Engineer: The target is a BON domain-containing protein from Rhizobium.

Target sequence: MVFKPGTFFGEQPEIEVEFKNHAKLEEDIANALAVAGGIDAADVNVTVDGAGVVLSGSVATQEEIARATAVAEAISGTHPVRNDIAIG

Starting binder: SSEEKKEIIEALKEILEEAKEFLDNGGKDFEKFQEKIQKKIKKHKKIIKKYGGSDAKRMAGILIKMRSKNPEIVKSAYLELKSFLEELLA

Modelled complex:
Amino acid sequence: MVFKPGTFFGEQPEIEVEFKNHAKLEEDIANALAVAGGIDAADVNVTVDGAGVVLSGSVATQEEIARATAVAEAISGTHPVRNDIAIG
Amino acid sequence: SSEEKKEIIEALKEILEEAKEFLDNGGKDFEKFQEKIQKKIKKHKKIIKKYGGSDAKRMAGILIKMRSKNPEIVKSAYLELKSFLEELLA
């Protein structure tokens, strides 16, 4: 038996809210990477799901990898961040 | 330069058309879309990077979101890129 918060809060099922939260988190991280100094992030990919945040794609330097990871960690909250970025 | 502006407009149009095709196909074949869009971004990397200033951050955000596996985020990026191109052409 699934317990759902009632419609009293004008709410959606928890699963739909979680999908929206993952999409918003992904967008927030992408936007933060775009404005972060010291990263050419145009080739970085961001994926968010229930398991966490995955960064992939390519950057020019290891310093950029570390910075991209730090940016994502600052936003991800309790979601783990996995760094699969290549030096390209 | 006016040559560089022409080049970036063409590059962005290529990227916009790839995203449009992906979205028109209902977001199917994501792996093929990823290969195509990454190839086009890589092809035009120099002009995208050089065409900077205040628009560089906006451009970077659009391109990151274009590569999302979530079609709703790709759609958002498509609309942002379309708006950006309209501003360049105005």
């Amino acid at each position: 038996m699934v317990f759902k918060p009632g419609t009293f809060f004008g709410e959606q099922p928890e699963i739909e809210v979680e999908f929206k939260n993952h999409a918003k988190l992904e967008e927030d991280i992408a936007n933060a990477l775009a404005v972060a100094g010291g990263i050419d992030a145009a080739d970085v990919n961001v994926t968010v799901d229930g398991a966490g945040v995955v960064l992939s794609g390519s950057v020019a330097t290891q310093e950029e990898i570390a910075r991209a990871t730090a940016v994502a960690e600052a936003i991800s909250g309790t979601h783990p961040v996995r760094n699969d970025i290549a030096i390209g | 330069s006016s040559e560089e502006k022409k080049e970036i407009i063409e590059a962005l149009k290529e990227i916009l058309e790839e995203a449009k095709e992906f979205l028109d196909n209902g977001g199917k074949d994501f792996e093929k879309f990823q290969e195509k869009i990454q190839k086009k971004i890589k092809k035009h990397k120099k002009i995208i990077k050089k065409y900077g200033g205040s628009d560089a951050k906006r451009m970077a955000g659009i391109l990151i979101k274009m590569r999302s596996k979530n079609p709703e985020i790709v759609k958002s990026a498509y609309l942002e890129l379309k708006s950006f191109l309209e501003e360049l052409l105005a």

Analyst: All structures and binding effects here are computational predictions, not experimental measurements.

Engineer: What happens with L63F, I64M, K69L and I73F in the binder?

Analyst: That variant comes out behind in the prediction. Neither it nor the start has a reliable placement on the target, so contacts cannot explain why. The start remains the reference, our best design so far.

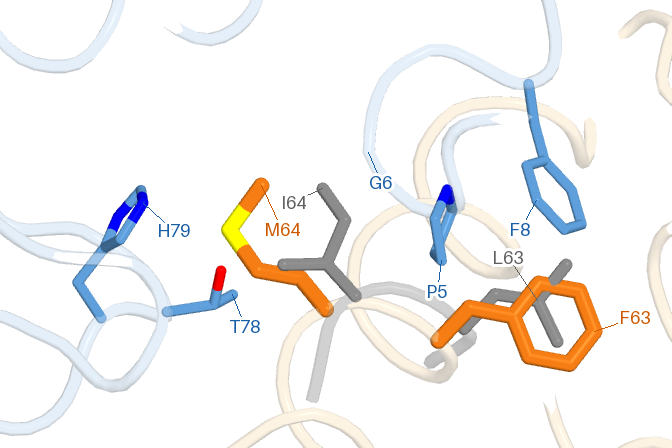
I64M and L63F near target F8, T78 and H79, with the old binder superimposed on the new pose; old side chains are gray, new ones orange and target residues blue. Here and below, any dashes link polar atoms that lie close in one sampled model; the text goes by what most predictions agree on, which may be fewer bonds.

Engineer: And K65R in helix 3, with I73V in helix 4?

Analyst: This is expected to be a stronger binder, and becomes the reference. A credible pose appears: R65 rests against target E27 and hydrogen-bonds to N31, while V73 sits against target A23 and E27. A small side chain may suit that helix surface, though either swap could be responsible.

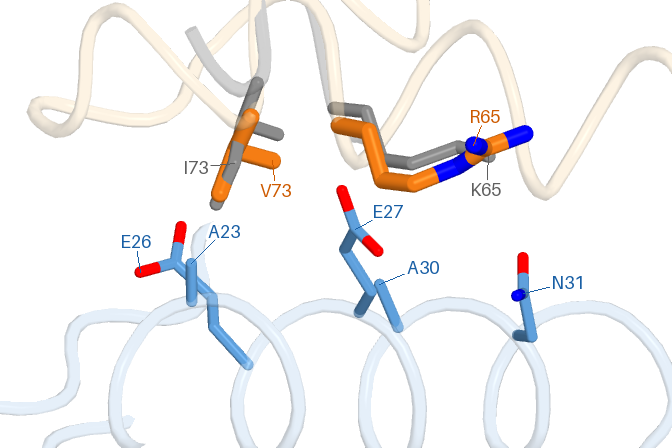
K65R and I73V beside target A23, E27 and N31.

Engineer: What about I41Y, A60L and S68D?

Analyst: They fall far behind in the prediction, with no dependable pose. Binder A60 lies against target A34, where leucine may not fit. Binder S68 hydrogen-bonds to target E26, which aspartate would probably repel. We keep the reference.

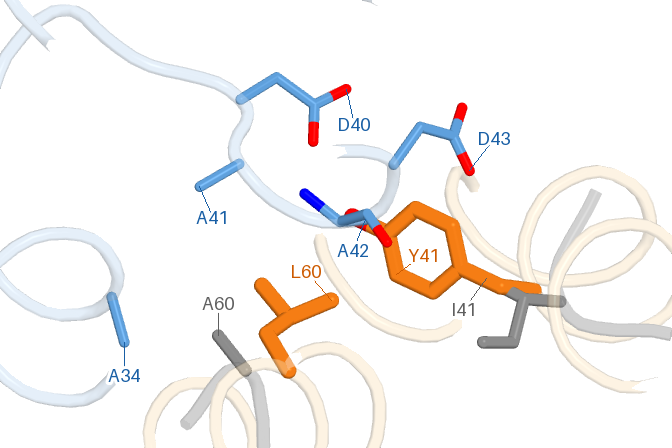
I41Y and A60L near target A34 and A42, overlaid on the earlier pose.

Engineer: Suppose we make G61T, R67I and N70K.

Analyst: We would expect a much weaker binder, again without a clear placement. In the reference, R67 hydrogen-bonds to the backbone of target A42 and V44, and to N45. Isoleucine's side chain cannot do that, making it a likelier cause than the swaps at G61 and N70, which only graze the target.

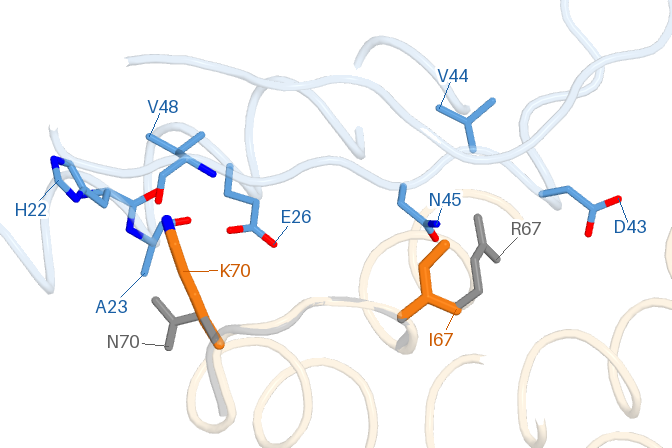
R67I and N70K near target E26, V44 and N45, overlaid on the earlier pose.

Engineer: How does G27Y, in a binder loop, fare alone?

Analyst: It comes out ahead in the prediction and is carried forward. Neither glycine nor tyrosine makes steady target contact at this stage. Binder R65 gains packing against target N31, so the effect may be indirect.

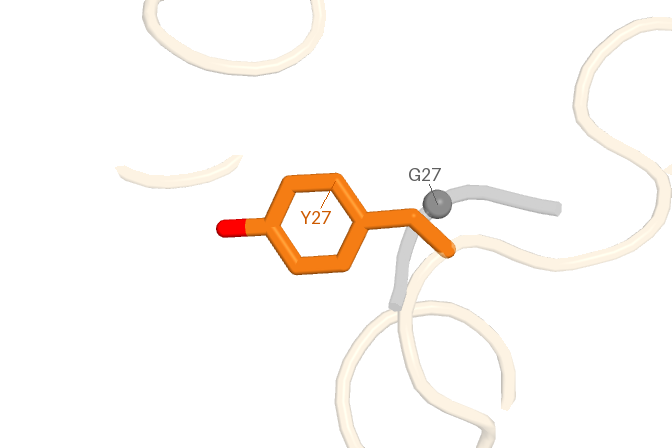
G27Y, with the old binder superimposed on the new pose and no target residue close enough to show.

Engineer: And K45L, K57M, S68N and S76V?

Analyst: The prediction puts them far behind, and the pose becomes uncertain. All replace polar partners of the target: K45 forms a salt bridge with target D43, K57 bonds to the V35 backbone, S68 to E26 and S76 to E27. Which loss matters most is unresolved.

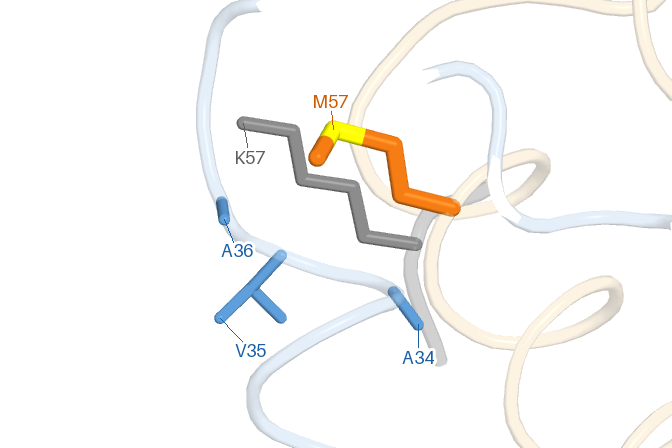
K57M beside target A34, V35 and A36, overlaid on the earlier pose.

Engineer: What do R65K and R67A do?

Analyst: Together they give a much weaker predicted binder with no settled pose. Lysine at 65 keeps the charge and could still bond to target N31. Alanine at 67 cannot reach across to target A42, V44 and N45, so I suspect it more.

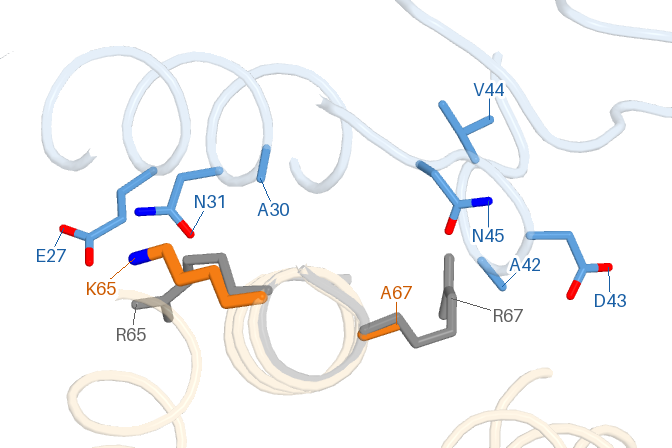
R67A and R65K near target N31, A42, V44 and N45, overlaid on the earlier pose.

Engineer: How about K57W, R67G and N70L?

Analyst: That variant also lands far behind in the prediction, lacking a trustworthy placement. It removes both the lysine that bonds to target V35 and the arginine at the target's strand edge. Glycine may also loosen binder helix 3.

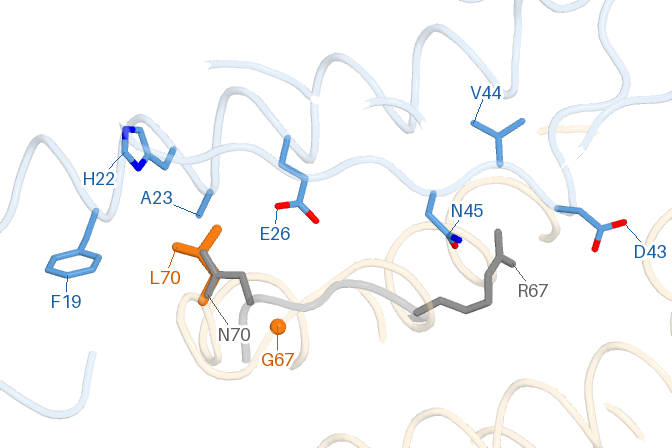
N70L and R67G near target A23, E26, V44 and N45, overlaid on the earlier pose.

Engineer: Take R67I with E72A and V73R.

Analyst: Expect a far weaker binder, with no convincing pose. Binder E72 only brushes target E27, but the hydrogen bonds of R67 are given up again. Arginine at 73 may also be too large where valine nestles against target A23, E26 and E27.

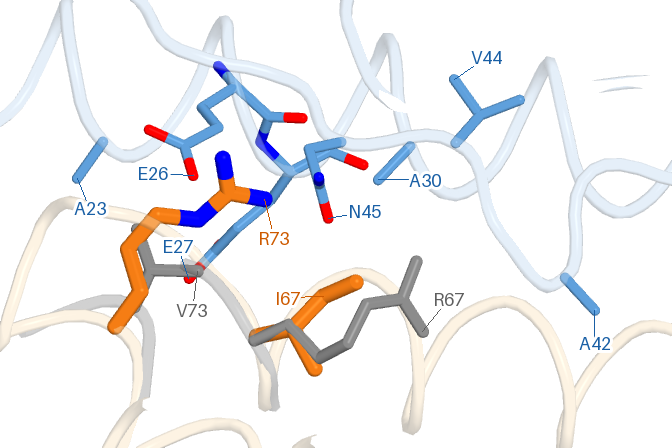
R67I and V73R near target A23, E27, V44 and N45, overlaid on the earlier pose.

Engineer: What about E21R, K49R and R65K?

Analyst: These move ahead in the prediction and form the new reference. Binder 21 has no steady target contact either way, and 49 keeps its salt bridge to target D40. K65 packs less against target N31 but keeps the hydrogen bond and still lies along E27 and A30. The contacts don't explain the gain, but tolerance of lysine here points to R67A in the earlier pair.

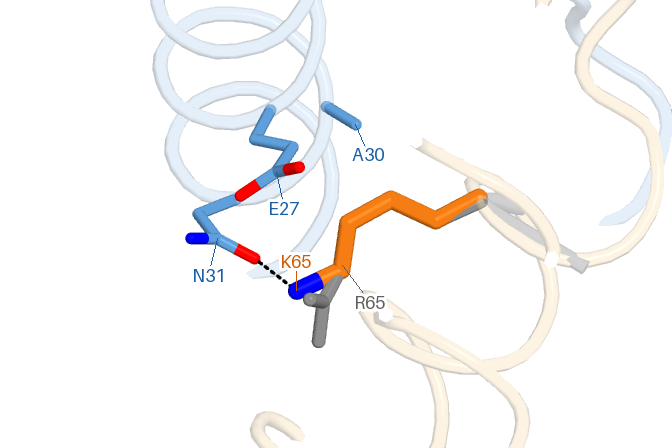
R65K beside target E27, A30 and N31.

Engineer: And R49Q, R67D and S68A?

Analyst: Predicted binding is much weaker, and the pose is no longer reliable. The swaps remove the charge pairing with target D40 and the hydroxyl that bonds to target E26. Aspartate at 67 is also a poor partner for backbone carbonyls, especially near acidic target D43.

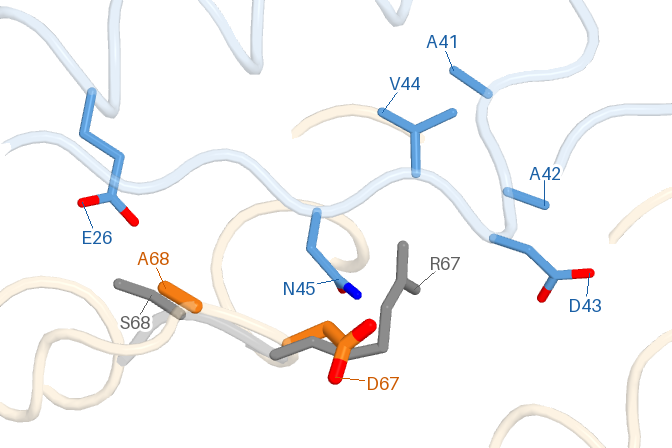
R67D and S68A near target E26, D43 and N45, overlaid on the earlier pose.

Engineer: What comes of G61L and E72W?

Analyst: They come out far behind in the prediction, despite adding contacts. L61 presses on target A30 and N31, and W72 reaches target F9, E16 and K20. Binder N70 gains packing on target A23. Binder K65 gains a salt bridge to target E27, but loses its A30 contact and N31 hydrogen bond. Leucine may be crowding it out, though tryptophan could share the blame.

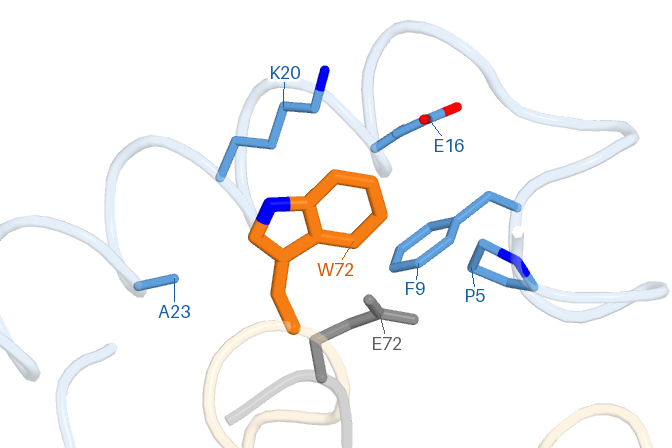
E72W beside target F9, E16 and K20.

Engineer: And K45N with K69M?

Analyst: This is expected to be a weaker binder, so the reference stands. Binder 69 skims target E26 and T47 either way. Asparagine at binder 45, shorter and neutral, loses the salt bridge to target D43, the likelier cause.

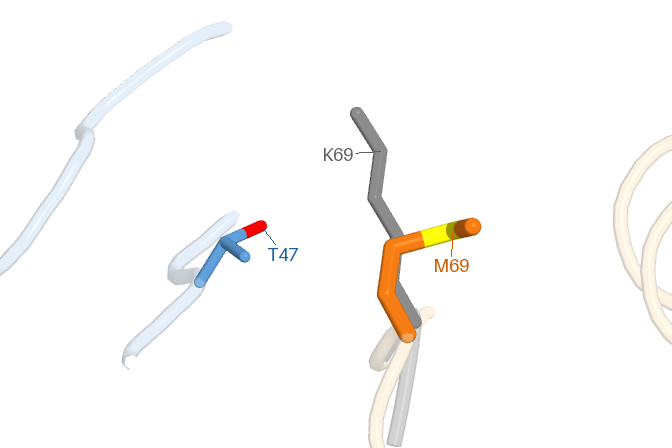
K69M near target T47.

Engineer: What about K46P, R67K, E72L and K75E?

Analyst: That set comes out ahead in the prediction and becomes the reference. K67 keeps arginine's hydrogen bonds and adds the backbone of target A41. Where E72 scarcely met the target, L72 packs against its F9, F19 and K20, a good match for a hydrophobic side chain. Binder I41 and K45 gain packing on target A42, while 46 and 75 still make no steady contact. No single swap can be credited.

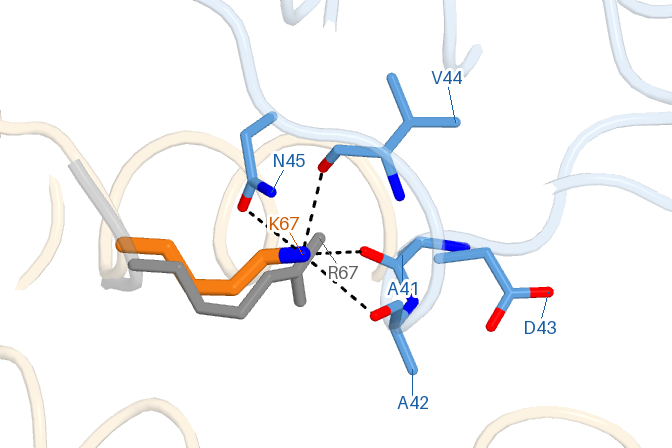
R67K beside target A41, A42, V44 and N45.

Engineer: How do L63V and K67Q compare?

Analyst: They make a much weaker predicted binder. Position 63 has only glancing contact either way. Q67 retains just the bond to the target's A42 backbone, and binder I41 loses its packing on A42. Hydrogen-bonding ability alone seems insufficient at 67; length and positive charge probably matter too.

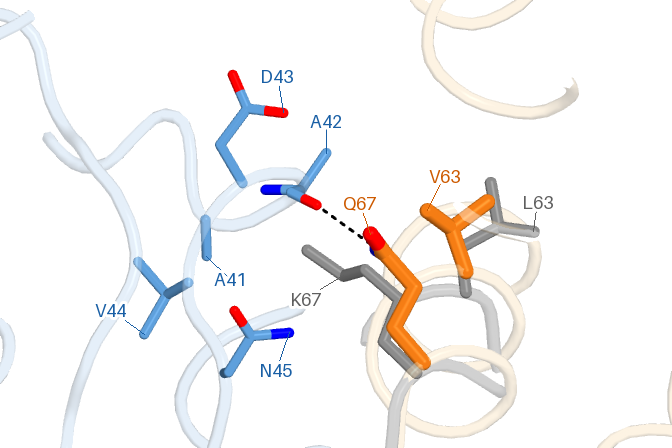
K67Q and L63V near target A41, A42, V44 and N45.

Engineer: And I41V, in helix 2?

Analyst: It falls behind in the prediction. Isoleucine rests on target A42, while the shorter valine makes no steady contact. Binder K45 also loses its packing on A42, and K67 its bond to target A41, suggesting that isoleucine steadies the whole patch.

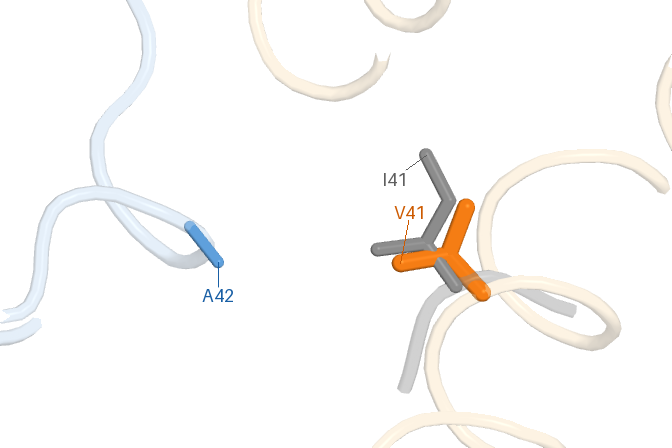
I41V near target A42.

Engineer: Which design is best overall?

Analyst: The reference carrying E21R, G27Y, K46P, K49R, R67K, E72L, I73V and K75E, with 65 back at lysine. It has a confidently modelled interface and is expected to bind far more strongly than the start.

Its sequence: SSEEKKEIIEALKEILEEAKRFLDNGYKDFEKFQEKIQKKIKKHKPIIRKYGGSDAKRMAGILIKMKSKNPLVVESAYLELKSFLEELLA

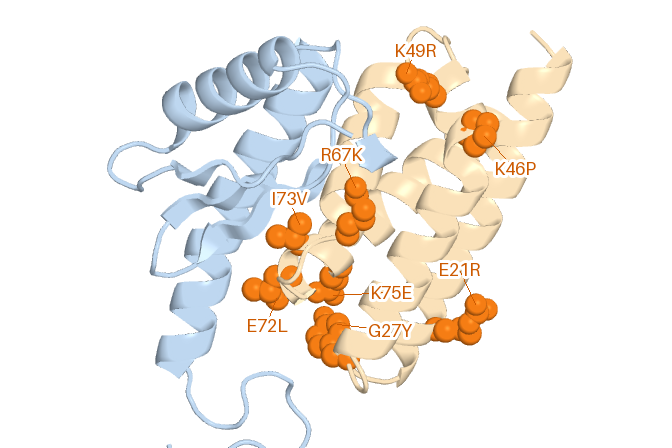
The whole final complex, with the target pale blue, the binder pale orange and side chains that differ from the start as orange spheres.

Engineer: So what does this target want from a binder?

Analyst: The predictions favor a long, positive side chain at binder 67, bonding to target N45 and the backbone of A41, A42 and V44. Every variant without lysine or arginine there falls far behind, though each has other swaps too. They also favor positive residues at binder 45 and 49 for target D43 and D40, lysine at 57 for the V35 backbone, lysine or arginine at 65 for N31, and serine at 68 for E26.

For packing, they favor binder I41 against target A42, I64 against A30 and A41, and compact A60 and V73 against the target's helix. Binder Y27, N70, P71 and L72 cover the aromatic patch of target F8, F9 and F19. Avoid shortening I41, and be wary of removing those positive charges, putting acids at 67 or 68, or adding bulk at 60, 61 or 73.